The starting design is an 85-residue helical minibinder, modelled against its target, an SH3b domain-containing protein. Every structure and every effect on binding described here comes from computer prediction, and none has been measured.

Target: MTLTATPAFGQQQCNTFVIYDPNDTSVNVRTAPNGNVIRGIPNGSKTSVTGEQQGWYKVTFDSRFDDITGFMKKELLWRSTRRYAMDSKDTFVNLRESPEGRVIRQVRNGTPLTVLEGNTNQWAKVRLENGSGTVGYMYNSLIADPSCDSN

Starting design: MSEEQVRKTVELLYSFEDIEDELKKMSKEEFKKKLLENPAFKELKKFLSEEQVETIVNEVEEARKANGEVVPQLISSLNRILPAQ

Predicted starting complex, target first:
Amino acid sequence: MTLTATPAFGQQQCNTFVIYDPNDTSVNVRTAPNGNVIRGIPNGSKTSVTGEQQGWYKVTFDSRFDDITGFMKKELLWRSTRRYAMDSKDTFVNLRESPEGRVIRQVRNGTPLTVLEGNTNQWAKVRLENGSGTVGYMYNSLIADPSCDSN
Amino acid sequence: MSEEQVRKTVELLYSFEDIEDELKKMSKEEFKKKLLENPAFKELKKFLSEEQVETIVNEVEEARKANGEVVPQLISSLNRILPAQ
């Protein structure tokens, strides 16, 4: 088994998604981008993305769905907003009241988080999932995604 | 379902998959408690009557007893019931 993850270079491979068509009970897997339907897979099923072709992901399912591969529209694949705090250089991550703002809490590495606003900047708005429900901001680089890297 | 409802359903799915083995062993009442305390479900509950919540819990319990498929049934039940709002 070859491990290729190198988090220190700033990119994680994120290839696991949940499929969900909000207008149906299932999502169609197709033979090609916009091609014939192979079958529908129930909403909420997980898939691995192995490729991309303009508006479509190449998707792979496990033996529950006969190891089928095919294509799905990108908008029908949803990433988890679940993350966890992880500063490899410390035992905690600072939670701040605003981007670059005052530290309101030190959050132990491994604490589950939900990302409330996307990672378009250095900062993510998160909610702690440790029972408190506290909302604040963390550096994106100190938030790990369990669906991207099994390290 | 609205985009917001999908996002909350996906959030719920991921939080429950972390504890899927525990969910398969829970009593109906333990499952209901775990469901009602989930932040994503609290948002979804705003679109559900108490009767609909009970229907979801009962359907999941039947699926758990039949084949242990708690999370798939929960998602199926929500998908059917939420658009009815």

Helix 1 of the binder supplies most of the interface. Its E3, V6, R7 and V10 gather around the target's W78, while its V6 and T9 meet target Y20. Further along, binder L13 rests on target G44, binder Y14 lies across target V18, K46 and S80, and binder E17 and D18 form salt bridges with target K46 and R82, respectively. From helix 5, binder N79 hydrogen-bonds to the target's loops.

What does V10F do in helix 1, where the binder's valine rests against target W78?

Predicted binding is weaker, and the variant cannot be placed reliably on the target. A phenyl ring may be too bulky for the space the valine occupies.

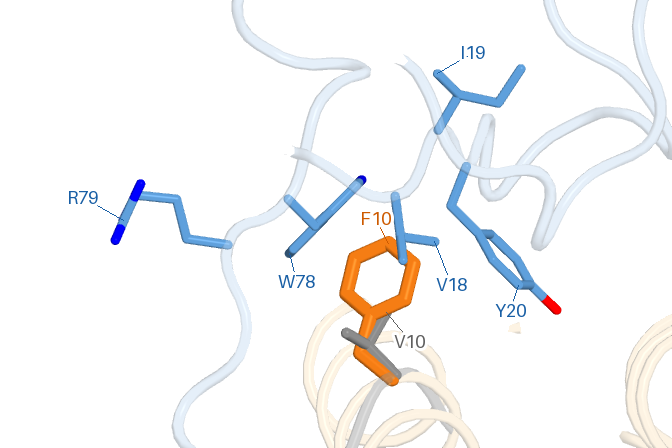
V10F is overlaid on the earlier pose near target V18, Y20 and W78, with the old side chain gray, the new one orange and target residues blue. The close-ups each come from a single predicted structure, whose polar contacts are dashed; the text counts only contacts that most of the models share.

How do R7K, E11L and N79L fare together? Binder R7 lies against target W78, binder E11 grazes target T81, and binder N79 hydrogen-bonds to target Y20, N43 and the D24 backbone.

They bring a predicted loss and an uncertain pose. Leucine's side chain cannot make asparagine's hydrogen bonds, which may contribute, but the trial does not separate the substitutions.

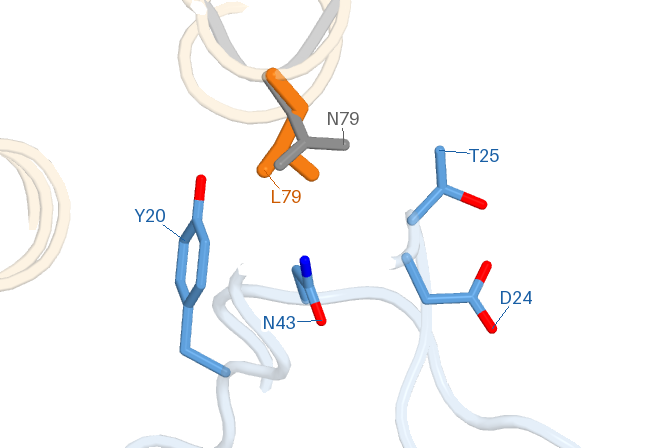
N79L is overlaid on the earlier pose among target Y20, D24, T25 and N43.

What happens when E17L puts leucine in place of the helix 1 glutamate that pairs with target K46?

The result is a predicted loss, with no dependable placement. Removing the negative charge opposite that lysine is a plausible cause.

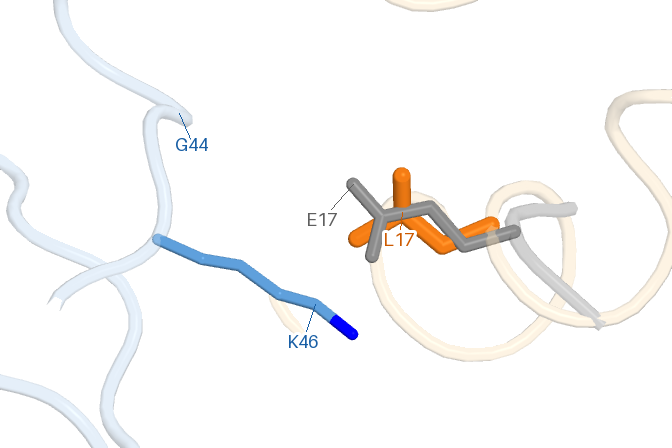
E17L is overlaid on the earlier pose beside target G44 and K46.

And M1P, in the binder's opening loop, where methionine touches target Y20?

Binding is predicted to weaken, and the pose is unresolved. Proline's short, rigid ring may be unable to reach the tyrosine as flexible methionine does.

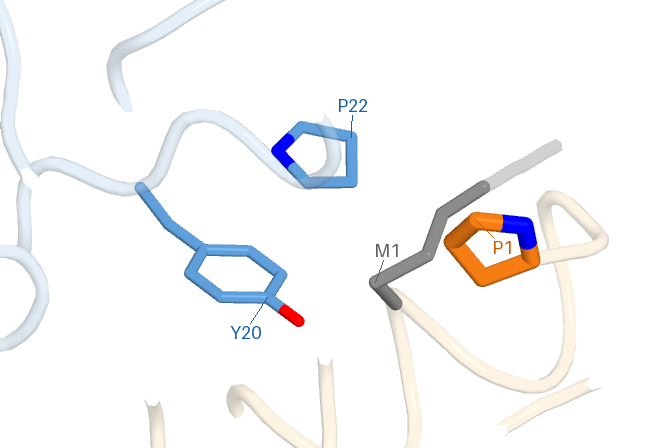
M1P is shown with target Y20 and P22.

What comes of combining E11H, P39W and N79A? Binder E11 brushes target T81, P39 in helix 3 has no consistent partner, and binder N79 bonds to target Y20, D24 and N43.

This is a predicted loss, without a trustworthy pose. Alanine gives up the amide at position 79, though either of the other substitutions could also be responsible.

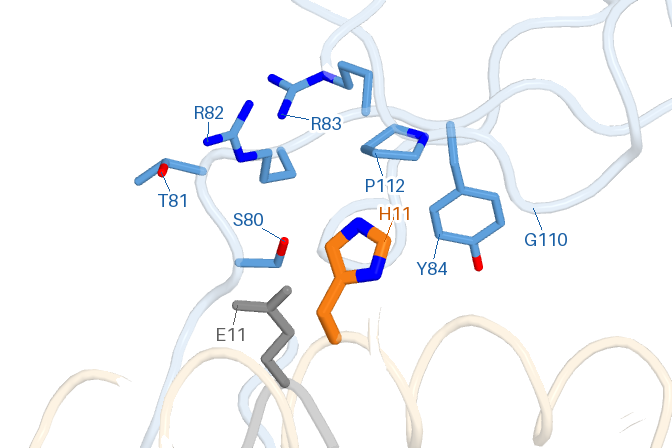
E11H is shown with target S80, T81, R82 and Y84.

What if N79Q alone lengthens the binder amide that bonds to target Y20, D24 and N43?

Predicted binding is about the same, so asparagine stays. Glutamine keeps those hydrogen bonds, leans on target Y20 and reaches the target's D21 backbone, suggesting that either amide suits this loop.

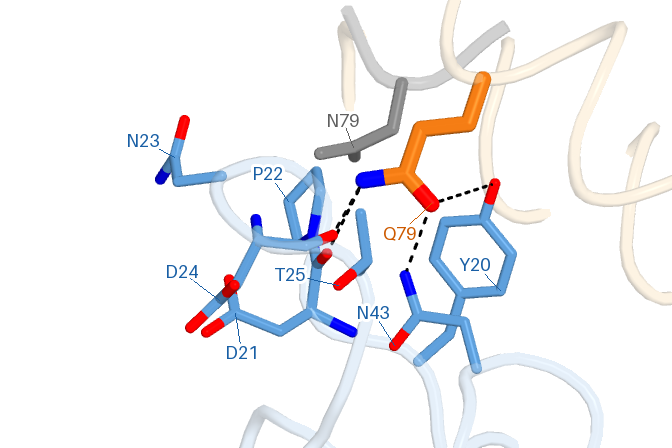
N79Q is shown with target Y20, D21, D24 and N43.

How does E3W fare near the start of helix 1, where glutamate lies against target W78?

There is no clear predicted change, and it is not kept. The tryptophan touches target P22 and W78, and binder Y14 gains contacts with target W78 and R79. However, binder R7 leaves target W78, and binder N79 loses its bonds to target D24 and N43, so the changes may cancel.

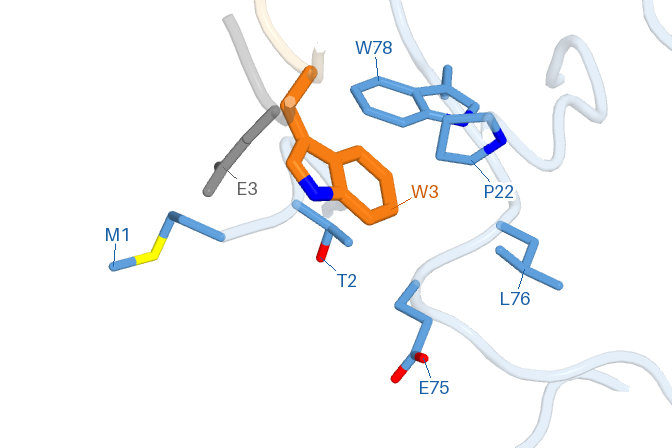
E3W is shown with target P22, L76 and W78.

What does E11R do by reversing the charge of a helix 1 residue that only skims target T81?

It gives a predicted loss, and the binder's position becomes uncertain. That light contact explains little, although a positive side chain might be repelled by the target's nearby R127.

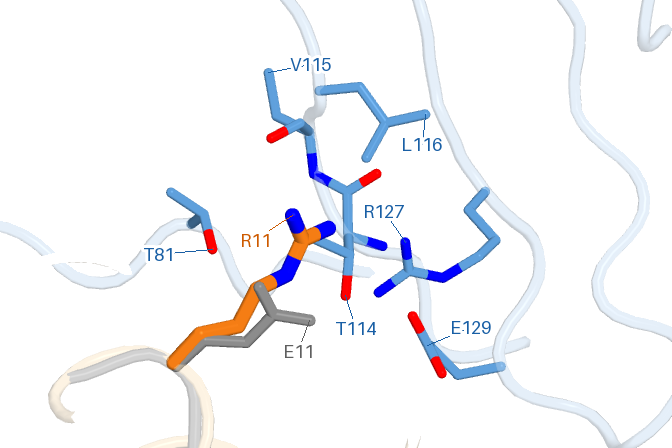
E11R is overlaid on the earlier pose near target T81, R127 and E129.

And E11H by itself, replacing the same glutamate beside target T81?

Again predicted binding is weaker, with no reliable pose. Histidine is mostly neutral, so the negative charge itself may matter. This substitution could account for the earlier loss with P39W and N79A, whose own effects remain unknown.

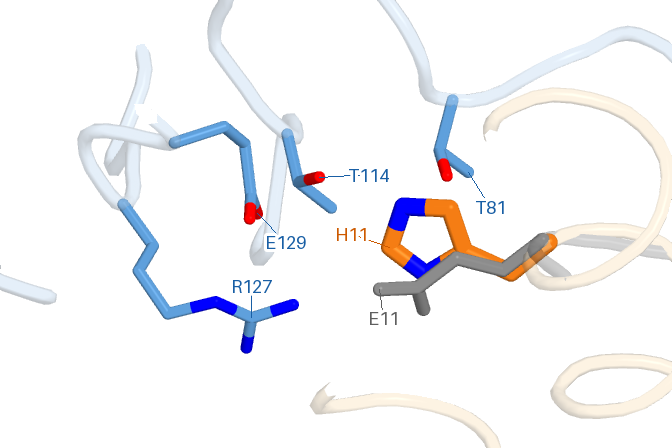
E11H is overlaid on the earlier pose near target T81, T114, R127 and E129.

What follows from V6L, at the helix 1 valine nestled among target Y20, P22 and W78?

A predicted loss follows, and no convincing placement emerges. As at position 10, compact valine probably fits among these rings better than a longer side chain. The starting design remains the best design so far.

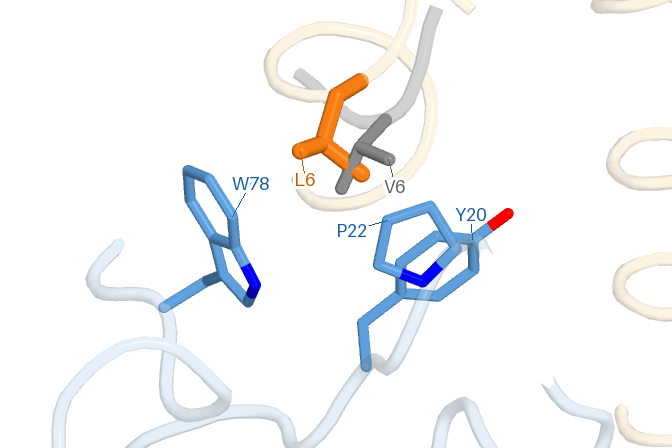
V6L is shown with target Y20, P22 and W78.

What about P39N, at the helix 3 proline that has no regular contact with the target?

It yields a predicted gain and is carried forward. The asparagine has no consistent partner in this variant either, so contacts do not explain the result.

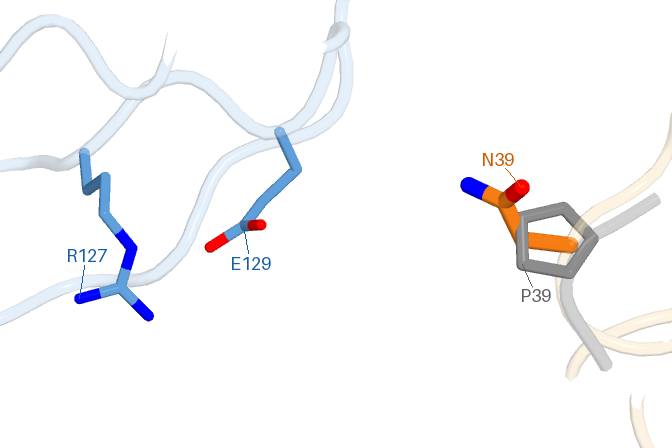
P39N is shown with target R127 and E129.

With P39N in place, what does Y14D do? This helix 1 tyrosine now lies against target V18, K46, S80 and P146.

Predicted binding is far stronger, making this the best design so far. Aspartate still touches target V18, and forms a salt bridge with K46 and a hydrogen bond to S80. Binder V10 and L13 reach target Y20, and binder E11 trades its bond to target T81 for a salt bridge with target R127. Binder M1 and N79 lose target Y20 and N43, respectively. A small acid likely suits this polar, positive patch better than a bulky ring, and may let the helix settle differently.

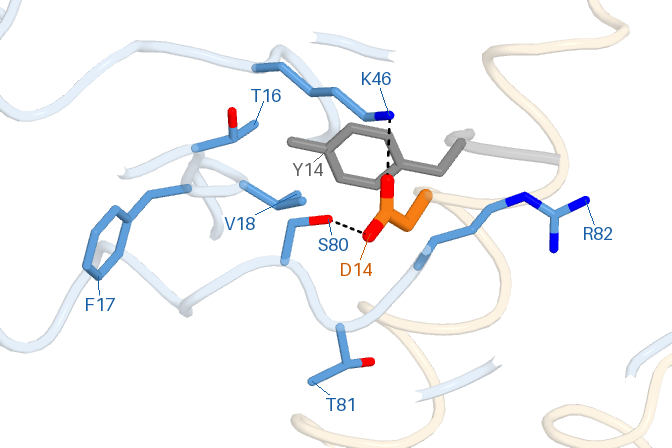
Y14D is shown with target V18, K46, S80, T81 and R82.

How do R7L, S76K and P83K fare on that design? Binder R7 rests on target W78, while S76 and P83 in helix 5 lack lasting contacts.

Together they give a predicted gain, and all are kept. Binder L7 stays on target W78, though binder E3 leaves it, and binder K83 hydrogen-bonds to target N23 and the P22 backbone. Binder K76 has no regular partner, while binder D14 adds contacts with target K46, S80 and T81. Nonpolar packing and the new loop bonds may both help, but no substitution can be credited alone.

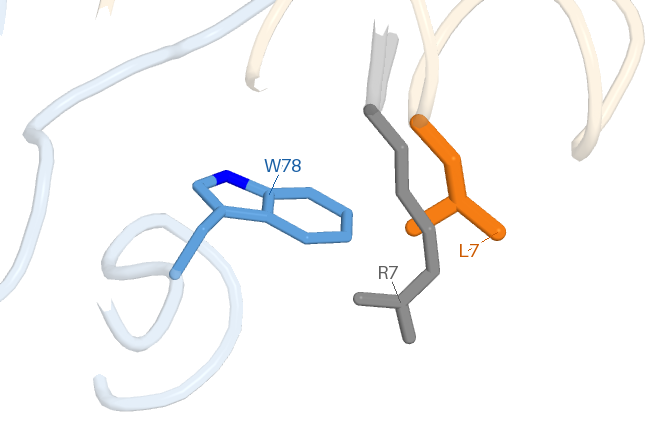
R7L is shown with target W78.

What is the effect of L13Q, where the helix 1 leucine sits against target Y20 and G44?

The predicted loss is large. Glutamine still touches target G44 and hydrogen-bonds to its backbone, but leaves Y20. Binder V10 loses target Y20 and W78, and binder E11 loses target R127, although binder M1 picks up target Y20 and P22. Leucine's nonpolar surface seems to seat the helix in a way a hydrogen bond cannot replace.

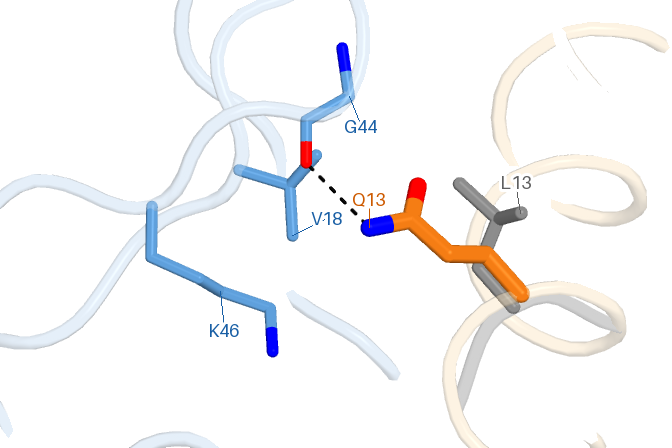
L13Q is shown near target V18, G44 and K46, with the old binder overlaid on the new pose.

What happens with E11W, E17T and E20Y in helix 1? Binder E11 pairs with target R127 while near the like-charged target E129, binder E17 touches target K46 and pairs with R64, and binder E20 has no stable contact.

Predicted binding weakens. Binder W11 and Y20 only graze target T81 and R64, respectively. Binder T17 touches target K46 and bonds to the G44 backbone, while binder L7 loses target W78. The missing salt bridges are a likely cause, in line with the earlier single substitutions at 11 and 17.

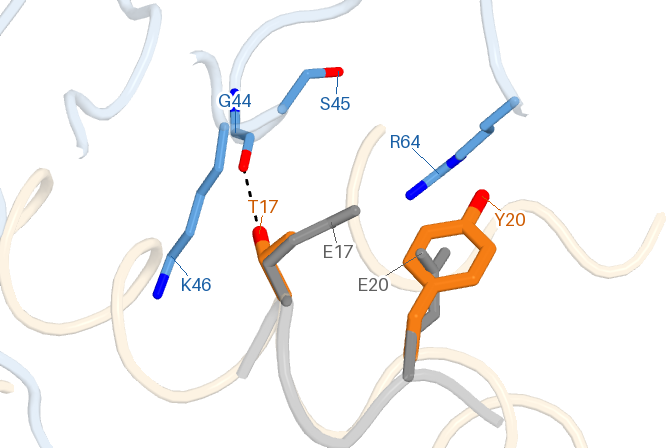
E17T and E20Y are shown with target G44, S45, K46 and R64.

How does D14I fare? The binder's aspartate touches target V18, pairs with K46 and hydrogen-bonds to S80 and the backbone of T81 and R82.

Binding is predicted to be much weaker. Isoleucine retains only a contact with target S80. Like tyrosine, it lacks the carboxylate that appears to tie this patch together.

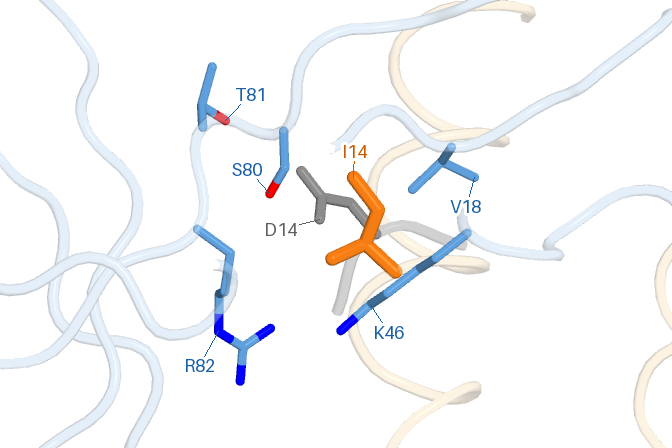
D14I is shown with target V18, K46, S80, T81 and R82.

What if D18E lengthens the helix 1 acid that now bridges to target K46 and R82?

The prediction is essentially unchanged, and aspartate stays. Glutamate preserves the salt bridges and lies along target R82, while binder E17 gains a bridge to target K46. Charge seems to matter more than length here.

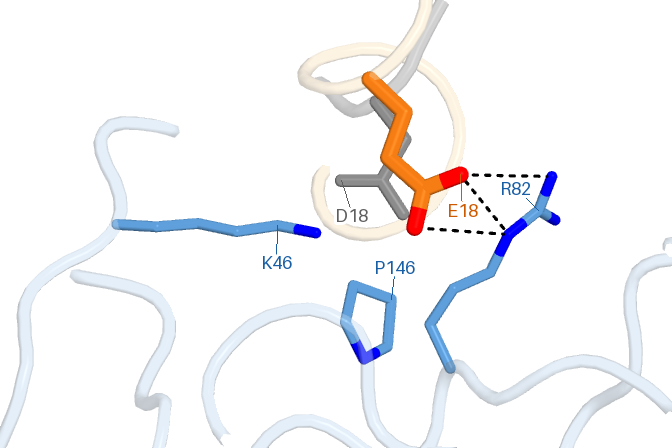
D18E is shown with target K46, R82 and P146.

And I75A, which shortens the helix 5 side chain lying against target Y20 and N43?

This is a predicted gain, and it is kept. Alanine touches only target N43, but binder V71, P72 and K76 now meet target G44, P42 and T25, respectively. Less bulk probably lets more of helix 5 approach the target.

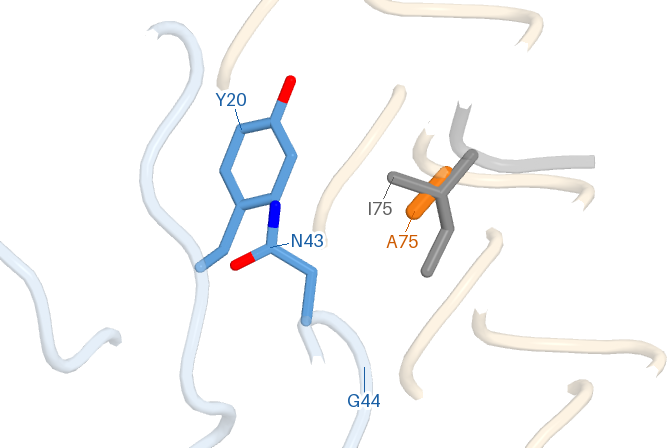
I75A is shown with target Y20, N43 and G44.

The best design overall carries R7L, Y14D, P39N, I75A, S76K and P83K. Its interface is modelled with confidence, and its predicted binding is far stronger than the starting design's.

Final design: MSEEQVLKTVELLDSFEDIEDELKKMSKEEFKKKLLENNAFKELKKFLSEEQVETIVNEVEEARKANGEVVPQLAKSLNRILKAQ

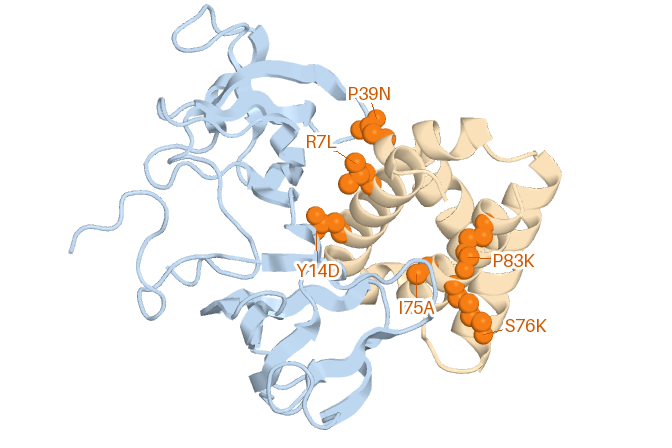
The whole final complex is shown with the target pale blue, the binder pale orange and side chains that differ from the start as orange spheres.

What, then, does this target want from a binder?

The predictions favor a helix with a nonpolar stretch leading into an acidic one. Binder V6, L7, V10 and L13 cover the target's Y20 and W78 region, with valine preferred to the larger residues tried at 6 and 10. Aspartate at binder position 14 gives the clearest predicted gain, engaging target K46 and S80 through R82. Acids at binder 11, 17 and 18 meet the target's positive R127, R64, K46 and R82.

On helix 5, the predictions favor small alanine at 75 and accept either amide at 79 for bonding to the target's Y20 loop. The binder's K76 and K83 also reach that loop, though neither is tested alone. Asparagine is favored over proline at binder 39, and in the final model it touches target R127 and bonds to E129. The predictions argue against extra bulk at binder 6, 10 or 75, proline at 1, a polar residue at 13, a large uncharged one at 14, and removal of the acid at 11 or 17.